The target is RNA 2',3'-cyclic phosphodiesterase from Glaciecola sp.

Target sequence: MRLFIGLGFSHQVLGQISTYRNKALLPDSKNVAVSNFHITLCFLGSIDNNRFHQLESLHEQLSQIQMQAFSLELDKSGYWAKPKIQFIAPSVEPLALINLQHTVQSVGLDLNFPIEKRPYRPHVTLQRKVNAPSVPLFQPNITCEFNTFSLYESVSGATGVKYIKRQTYPCAN

Starting minibinder: NSEDEILELDPEKLKGKKMKLRFTRGYRKKLVAEAAEEDEGDGITEADIENMTSAQLDEAIRKANIRLQAQMAKNAARQ

The two are predicted to dock like this:
Amino acid sequence: MRLFIGLGFSHQVLGQISTYRNKALLPDSKNVAVSNFHITLCFLGSIDNNRFHQLESLHEQLSQIQMQAFSLELDKSGYWAKPKIQFIAPSVEPLALINLQHTVQSVGLDLNFPIEKRPYRPHVTLQRKVNAPSVPLFQPNITCEFNTFSLYESVSGATGVKYIKRQTYPCAN
Amino acid sequence: NSEDEILELDPEKLKGKKMKLRFTRGYRKKLVAEAAEEDEGDGITEADIENMTSAQLDEAIRKANIRLQAQMAKNAARQ
Repeated sequence: MRLFIGLGFSHQVLGQISTYRNKALLPDSKNVAVSNFHITLCFLGSIDNNRFHQLESLHEQLSQIQMQAFSLELDKSGYWAKPKIQFIAPSVEPLALINLQHTVQSVGLDLNFPIEKRPYRPHVTLQRKVNAPSVPLFQPNITCEFNTFSLYESVSGATGVKYIKRQTYPCAN
Repeated sequence: NSEDEILELDPEKLKGKKMKLRFTRGYRKKLVAEAAEEDEGDGITEADIENMTSAQLDEAIRKANIRLQAQMAKNAARQ
């Protein structure tokens, strides 16, 4: 079971991101599926399916996080050669986002997940396996609002990778 | 020269960088239009550019780059 913690988008924002990619970038069979667009907060890696106590502990700690709502402007396009991805990202990273990421990462560290110790770079991956970047015809300008975060499972299926939302936080009463 | 480095894909920040970049048809048309304006030639209109094939756009960009290299060499010689 592969897990990450992230921010999902409304149907309207997913459409705006898809439209931007279709209009501004080269068409490419390496496109990320629109339903898979997200912002990662923390990769947790793999856990054994028979380790239910680790999942219970994760849920208990994530449920205690008090998230401040924030707005995010996806307004720049970039390329990251090492993972070979083309992405969009915010020029301004709200303090509420940075605090949320740090808190989520601390939960992962406390539970002994293999957390990478590199600077956090919030982004939305649009295309993978990109050997040479496509210069966008224009920059993005997409406004997103967040008041929840979610635990996702990455599942390999016959039609490719799917991200399944296992739980959303804060929990409803 | 770290591969972990993020490249911002803003035209102003890409000027002078030597790297392999890919361009949409719309971006190639934009480059041809900019070169035509700089040259002040009467030969190429927006309608002409809209009707160019990919091969014609690439050839027009190639010619513009050769002209740019010649101008850069001329400017350096004046110093």

Every structure and binding effect here is computed, not measured.

## Round 1

We begin with tryptophan in place of the binder's Glu8 and leucine in place of Thr24. Glu8, in a loop, grazes target Lys76, Ser77 and Gly78; Thr24, in the first helix, touches target Leu25 and Leu26.

Predicted binding is stronger, and this becomes the parent, our best design so far. Trp8 lies against target Lys76, Ser77, Phe87 and Ala89, while Leu24 finds no lasting partner. A broad ring covering these strands plausibly helps, though neither swap is tested alone.

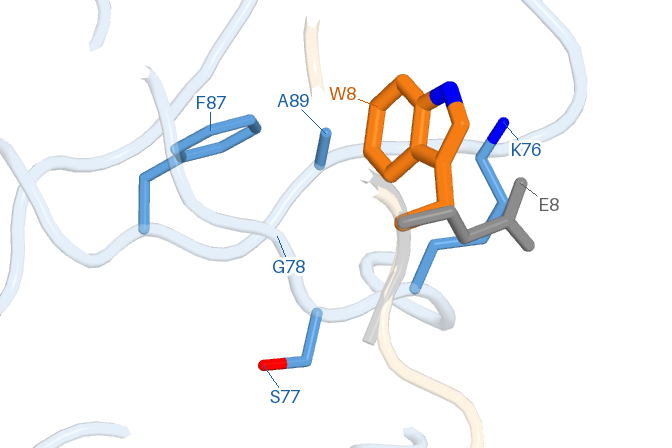
Tryptophan (orange) in place of Glu8 (gray), with target Lys76, Ser77, Phe87 and Ala89 in blue. The close-ups each come from a single predicted structure, whose polar contacts are dashed; some don't hold up in repeat predictions, and the text doesn't count them.

## Round 2

Next come valine in place of Leu7, proline in place of Leu14 and glutamate in place of Gln56. Leu7 shares a backbone hydrogen bond with target Tyr79 and touches Pro133, Leu14 meets target Val135, and Gln56 has no regular contact.

The variant ranks far lower, with no reliable placement on the target. Proline may disrupt the first helix, but the blame could be shared.

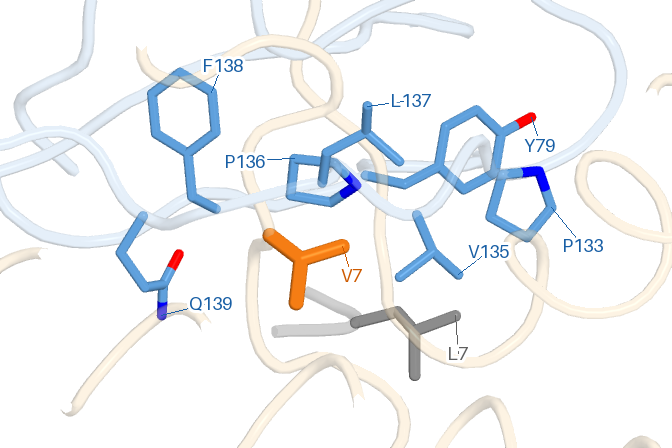
Valine in place of Leu7, overlaid on the parent's pose near target Tyr79 and Pro133.

## Round 3

Now consider lysine in place of Phe23, a first-helix residue resting against target Val135 and Leu137.

Predicted binding is far weaker, and the complex becomes uncertain. A charged side chain probably suits these hydrophobic neighbours poorly.

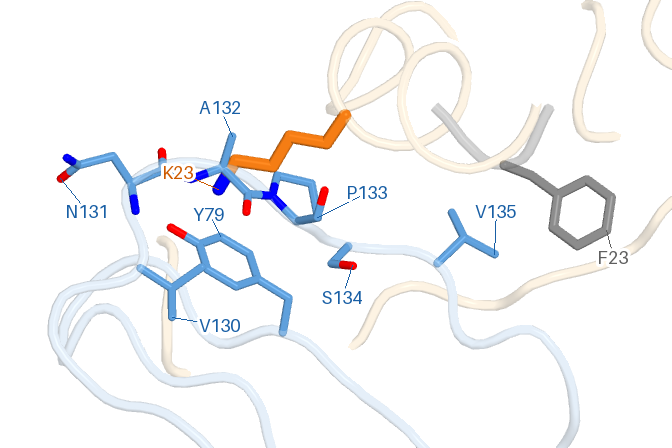
Lysine in place of Phe23, overlaid on the parent's pose near target Ser134 and Val135.

## Round 4

Back in the loop, we have isoleucine in place of Asp4 and aspartate in place of Glu5. Asp4 forms a salt bridge with target Lys82, and its backbone hydrogen-bonds to Trp80 and Arg121. Glu5 brushes target Tyr79, Trp80 and Ala81.

The ranking hardly moves, so the parent stays. Ile4 disengages, while Asp5 bonds to target Ala81, backbone to backbone, and touches Lys82. Gains and losses may cancel.

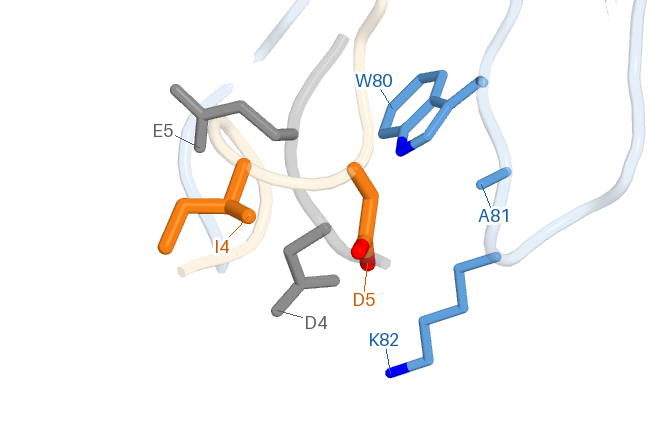
Isoleucine in place of Asp4 and aspartate in place of Glu5, with target Trp80, Ala81 and Lys82.

## Round 5

This round puts leucine in place of Glu3, asparagine in place of Ile6 and proline in place of Lys30. Glu3 shares a backbone bond with target Lys82, and Ile6 nestles against target Trp80, Phe87 and Arg121. The binder's Lys30 hydrogen-bonds to the target backbone at Asn22 and Leu25 and touches Lys23, Leu26 and Leu137.

The combination is expected to hurt badly, and no dependable complex emerges. Both a polar group among aromatic rings and a proline within a helix are suspects.

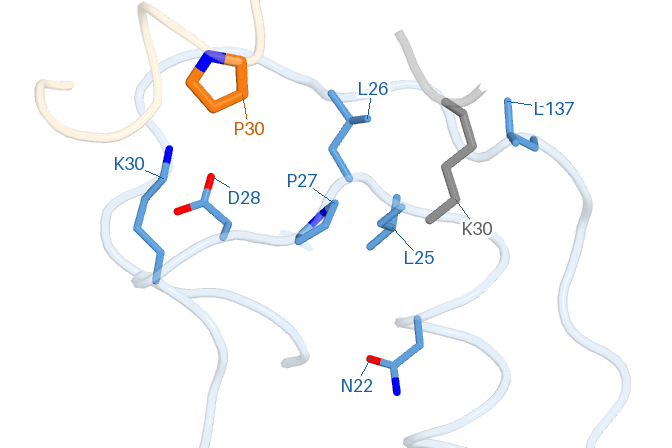
Proline in place of binder Lys30, overlaid on the parent's pose near target Asn22, Leu25 and Leu26.

## Round 6

What about glutamine in place of Leu7, the residue that pairs with target Tyr79 and touches Pro133?

Predicted binding is essentially unchanged, and we keep the parent. Gln7 loses the Pro133 contact but retains the backbone bond, suggesting that the main chain matters most here.

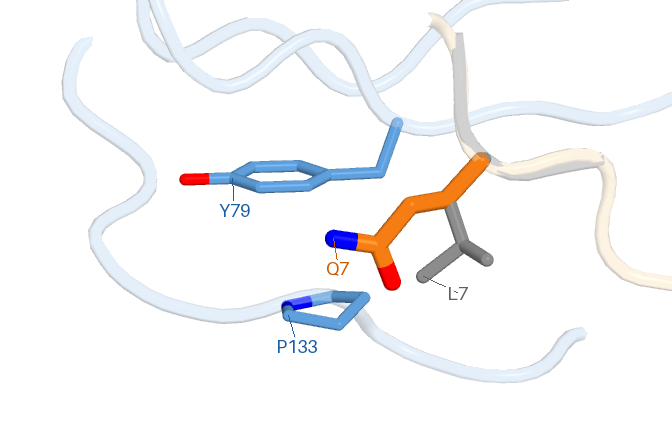
Glutamine in place of Leu7, with target Tyr79 and Pro133.

## Round 7

The first helix receives phenylalanine in place of Tyr27, glutamate in place of Lys29 and aspartate in place of Lys30. Tyr27 touches target Leu137, Lys29 touches target Leu26, and Lys30 bonds to the target backbone at Asn22 and Leu25.

This ranks far lower and cannot be placed with confidence. Aspartate cannot donate hydrogen bonds to backbone carbonyls as lysine does, which may contribute, although the swaps are not separated.

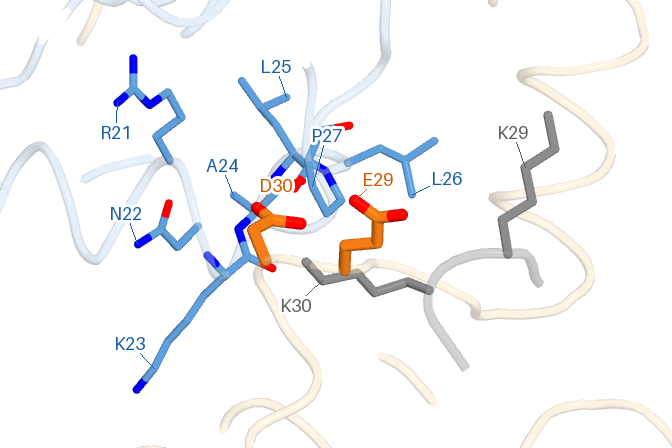
Glutamate in place of Lys29 and aspartate in place of Lys30, overlaid on the parent's pose near target Asn22, Leu25 and Leu26.

## Round 8

Take proline in place of Leu9, which pairs its backbone with target Ser77 and contacts Gly78, Pro133, Val135 and Pro136.

Predicted binding is much weaker, with no trustworthy arrangement. Proline lacks an amide hydrogen and restricts the backbone, so it probably spoils that pairing while also removing leucine's reach.

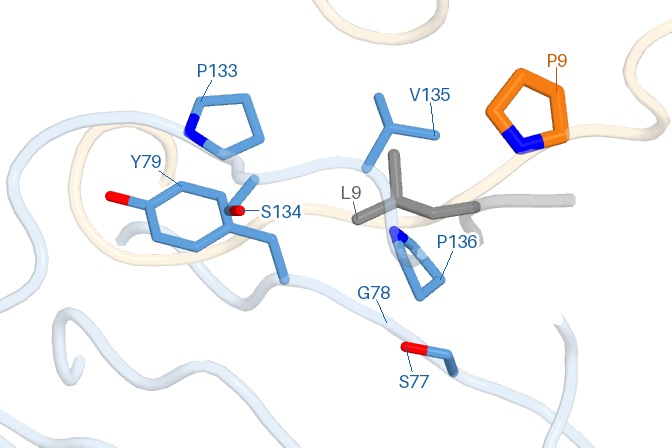
Proline in place of Leu9, overlaid on the parent's pose near target Ser77, Gly78 and Val135.

## Round 9

Here we have tryptophan in place of Glu3, the backbone partner of target Lys82, and glutamine in place of Ile6, which sits against target Trp80, Phe87 and Arg121.

The pair is expected to hurt. Yet Trp3 reaches target Trp80, Pro83, Ile85, Arg118 and His123, and Gln6 keeps isoleucine's neighbours while hydrogen-bonding to Trp80. These additions may not repay the burial of a polar amide, or the loss of binder Asp4's backbone bond to target Trp80.

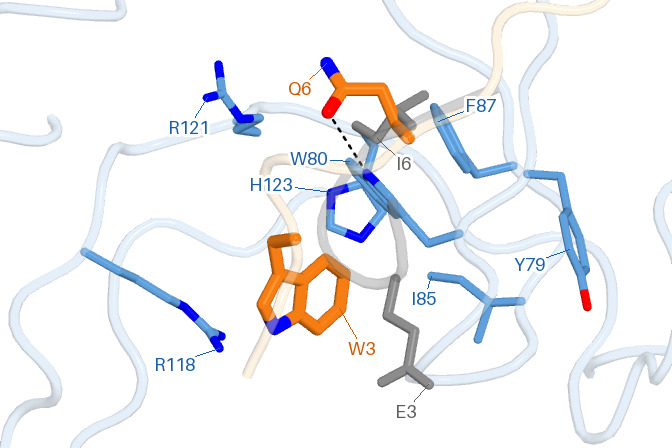
Tryptophan in place of Glu3 and glutamine in place of Ile6, with the parent overlaid on the new pose near target Trp80, Phe87 and Arg121.

## Round 10

Valine in place of Leu7 now comes alone, beside target Tyr79 and Pro133.

It ranks about level and is not kept. The backbone bond to Tyr79 survives, though the loop loses polar links to target Lys82. This points toward the other swaps as the trouble in round 2.

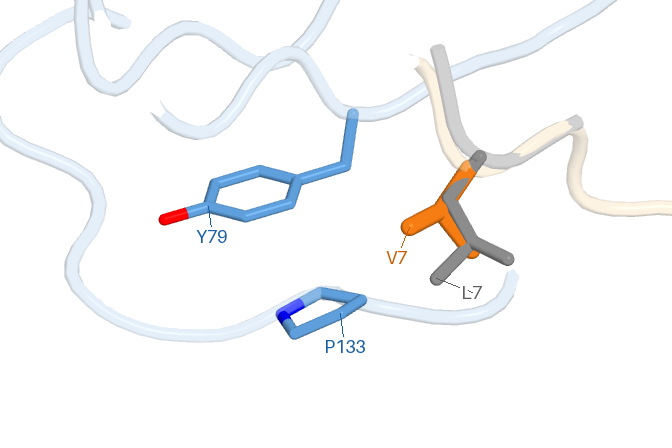
Valine in place of Leu7, with target Tyr79 and Pro133.

## Round 11

Next is proline in place of Glu5, which only skims target Tyr79, Trp80 and Ala81.

Predicted binding holds steady, and the parent stands. Pro5 remains peripheral, probably tolerated because the parent makes no backbone bond to the target here.

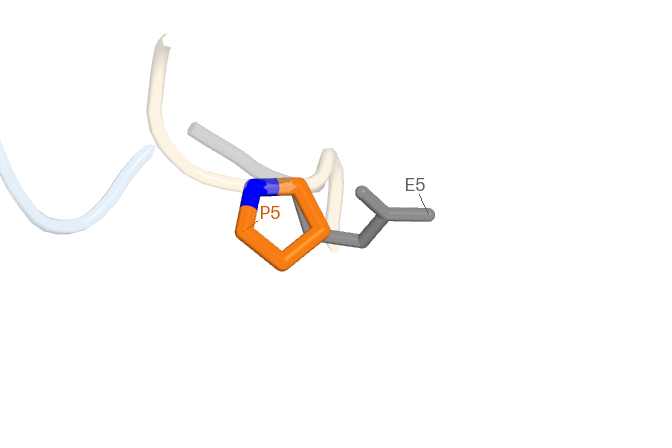
Proline in place of Glu5, with no target residue near enough to draw.

## Round 12

We move to proline in place of Asp10, aspartate in place of Pro11 and glutamine in place of Lys29. Asp10 touches target Gln139, Pro11 lies along target Pro136 through Gln139, and Lys29 meets target Leu26.

The design ranks far lower, its position unresolved. Exchanging Pro11's nonpolar ring for a charge is one plausible cause.

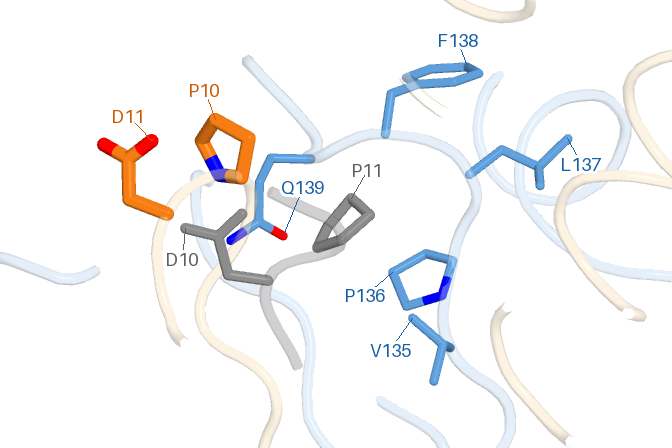
Proline in place of Asp10 and aspartate in place of Pro11, overlaid on the parent's pose along target Val135 through Gln139.

## Round 13

Now come leucine in place of Pro11, on that same target stretch, and methionine in place of Phe23, against target Val135 and Leu137.

Predicted binding is far weaker, and no convincing complex forms. Both replacements are hydrophobic, so shape or loop rigidity may be what is lost; we cannot tell at which position.

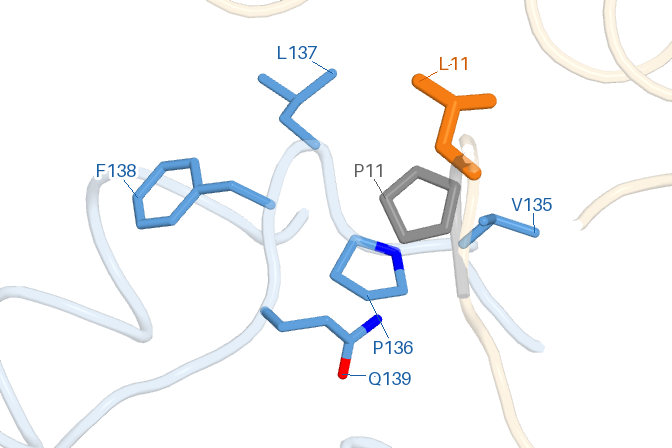
Leucine in place of Pro11, with target Val135 through Gln139.

## Round 14

This round has leucine in place of Glu3, which bonds to target Lys82, and lysine in place of Arg22, which leans on target Pro133.

The variant ranks lower. Leu3 keeps the backbone bond and rests against Lys82, whereas the binder's Lys22 scarcely reaches Pro133. Losing arginine's broad, flat tip could explain the drop, but neither swap is isolated.

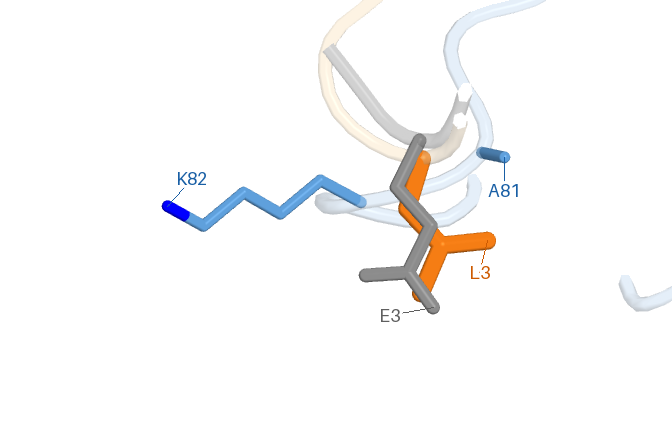
Leucine in place of Glu3, with target Ala81 and Lys82.

## Round 15

Still on the parent from round 1, we see glutamine in place of Leu7, leucine in place of Lys20 and serine in place of Thr53. Leu7 contacts target Tyr79 and Pro133; the others have no persistent target partner.

Together they are expected to help, and all enter the new parent. Gln7 keeps leucine's contacts, Ser53 stays uninvolved, and Leu20, on the first helix, settles against target Val135 and Leu137. Since Gln7 alone is neutral, this hydrophobic contact is the likeliest explanation, though untested by itself.

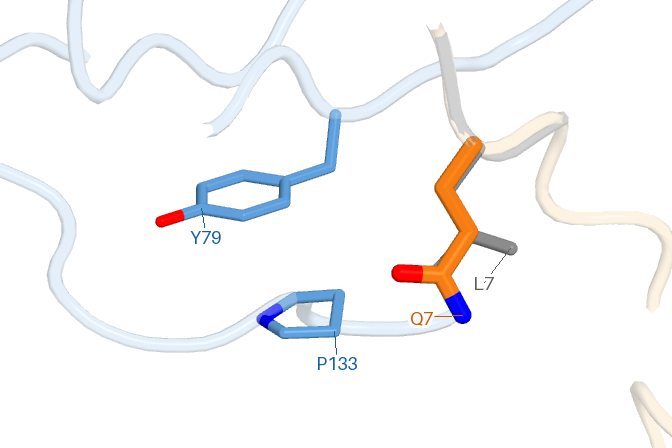
Glutamine in place of Leu7, beside target Tyr79 and Pro133.

## Round 16

Consider glutamine in place of Phe23, whose ring in this parent touches target Leu26 and Ser134.

Predicted binding is far stronger, and the swap is carried forward. Gln23 stays against Ser134 and hydrogen-bonds to the backbone of target Val135, while binder Leu9 gains a backbone bond to target Gln139. A neutral, flexible amide probably satisfies this exposed main chain as phenylalanine cannot, without lysine's charge.

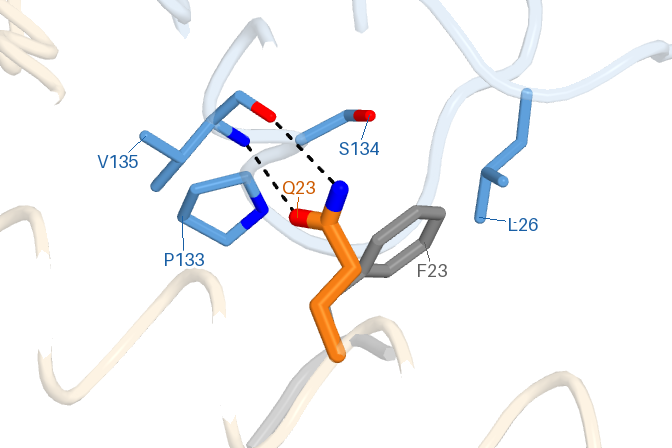
Glutamine in place of Phe23, with target Leu26, Ser134 and Val135.

## Round 17

Then comes tyrosine in place of Gln23, the partner of target Ser134 and Val135.

This is expected to hurt, so glutamine stays. Tyr23 touches target Leu26 and hydrogen-bonds to Ser134, but the Val135 bond disappears, as does binder Leu9's bond to target Gln139. Where a hydrogen bond lands seems to matter.

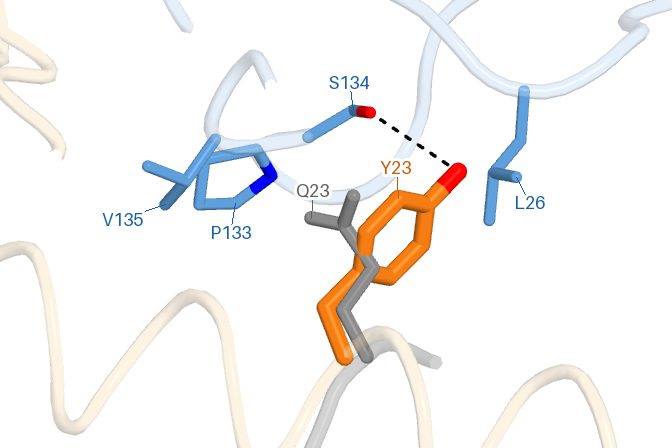
Tyrosine in place of Gln23, with target Leu26, Ser134 and Val135.

## Round 18

We turn to alanine in place of Glu3, which bonds to and touches target Lys82, and glutamine in place of Asp10, which brushes target Val135 and Gln139.

The ranking is much the same, and the parent remains. Ala3 preserves the backbone bond and Gln10 only grazes Gln139, so neither acidic side chain appears essential.

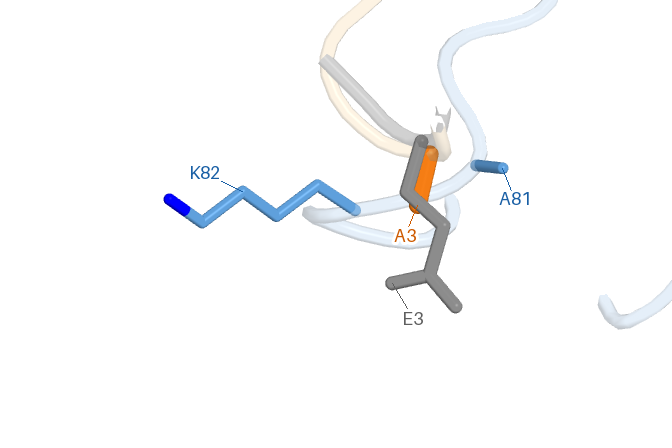
Alanine in place of Glu3, with target Ala81 and Lys82.

## What this target wants

The best design comes from round 16 and ranks far higher than the start, carrying Gln7, Trp8, Leu20, Gln23, Leu24 and Ser53.

Its sequence: NSEDEIQWLDPEKLKGKKMLLRQLRGYRKKLVAEAAEEDEGDGITEADIENMSSAQLDEAIRKANIRLQAQMAKNAARQ

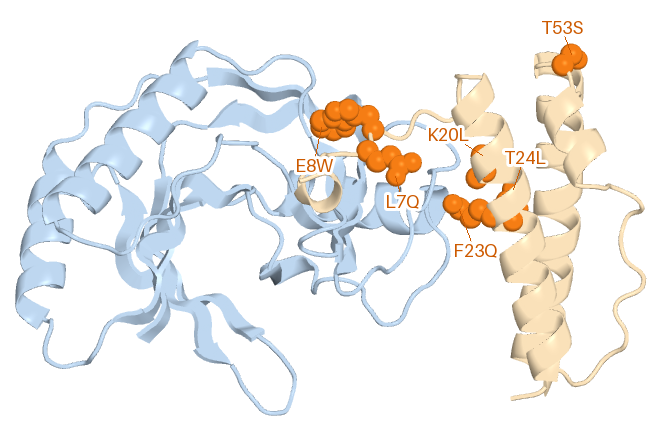
The final complex, with the target pale blue, the binder pale orange and side chains changed from the start as orange spheres.

The predictions favor a binder loop whose backbone pairs with target Tyr79 and Ser77 through positions 7 and 9. Around that pairing, they favor hydrophobic Ile6 against target Trp80 and Phe87, aromatic Trp8 over target Phe87 and Ala89, and Pro11 along target Val135 through Gln139. Binder positions 3, 5 and 7 look more forgiving.

On the first helix, they favor nonpolar Leu20 beside target Val135 and Leu137 and, most clearly, glutamine at 23 reaching the target backbone. The preferences at 6, 8, 11 and 20 rest on combined swaps and are less certain.

They disfavor proline at 9 and lysine or tyrosine at 23. More tentatively, they argue against polar residues at 6, prolines within the first helix, and replacing the binder's Pro11, Arg22 or Lys30.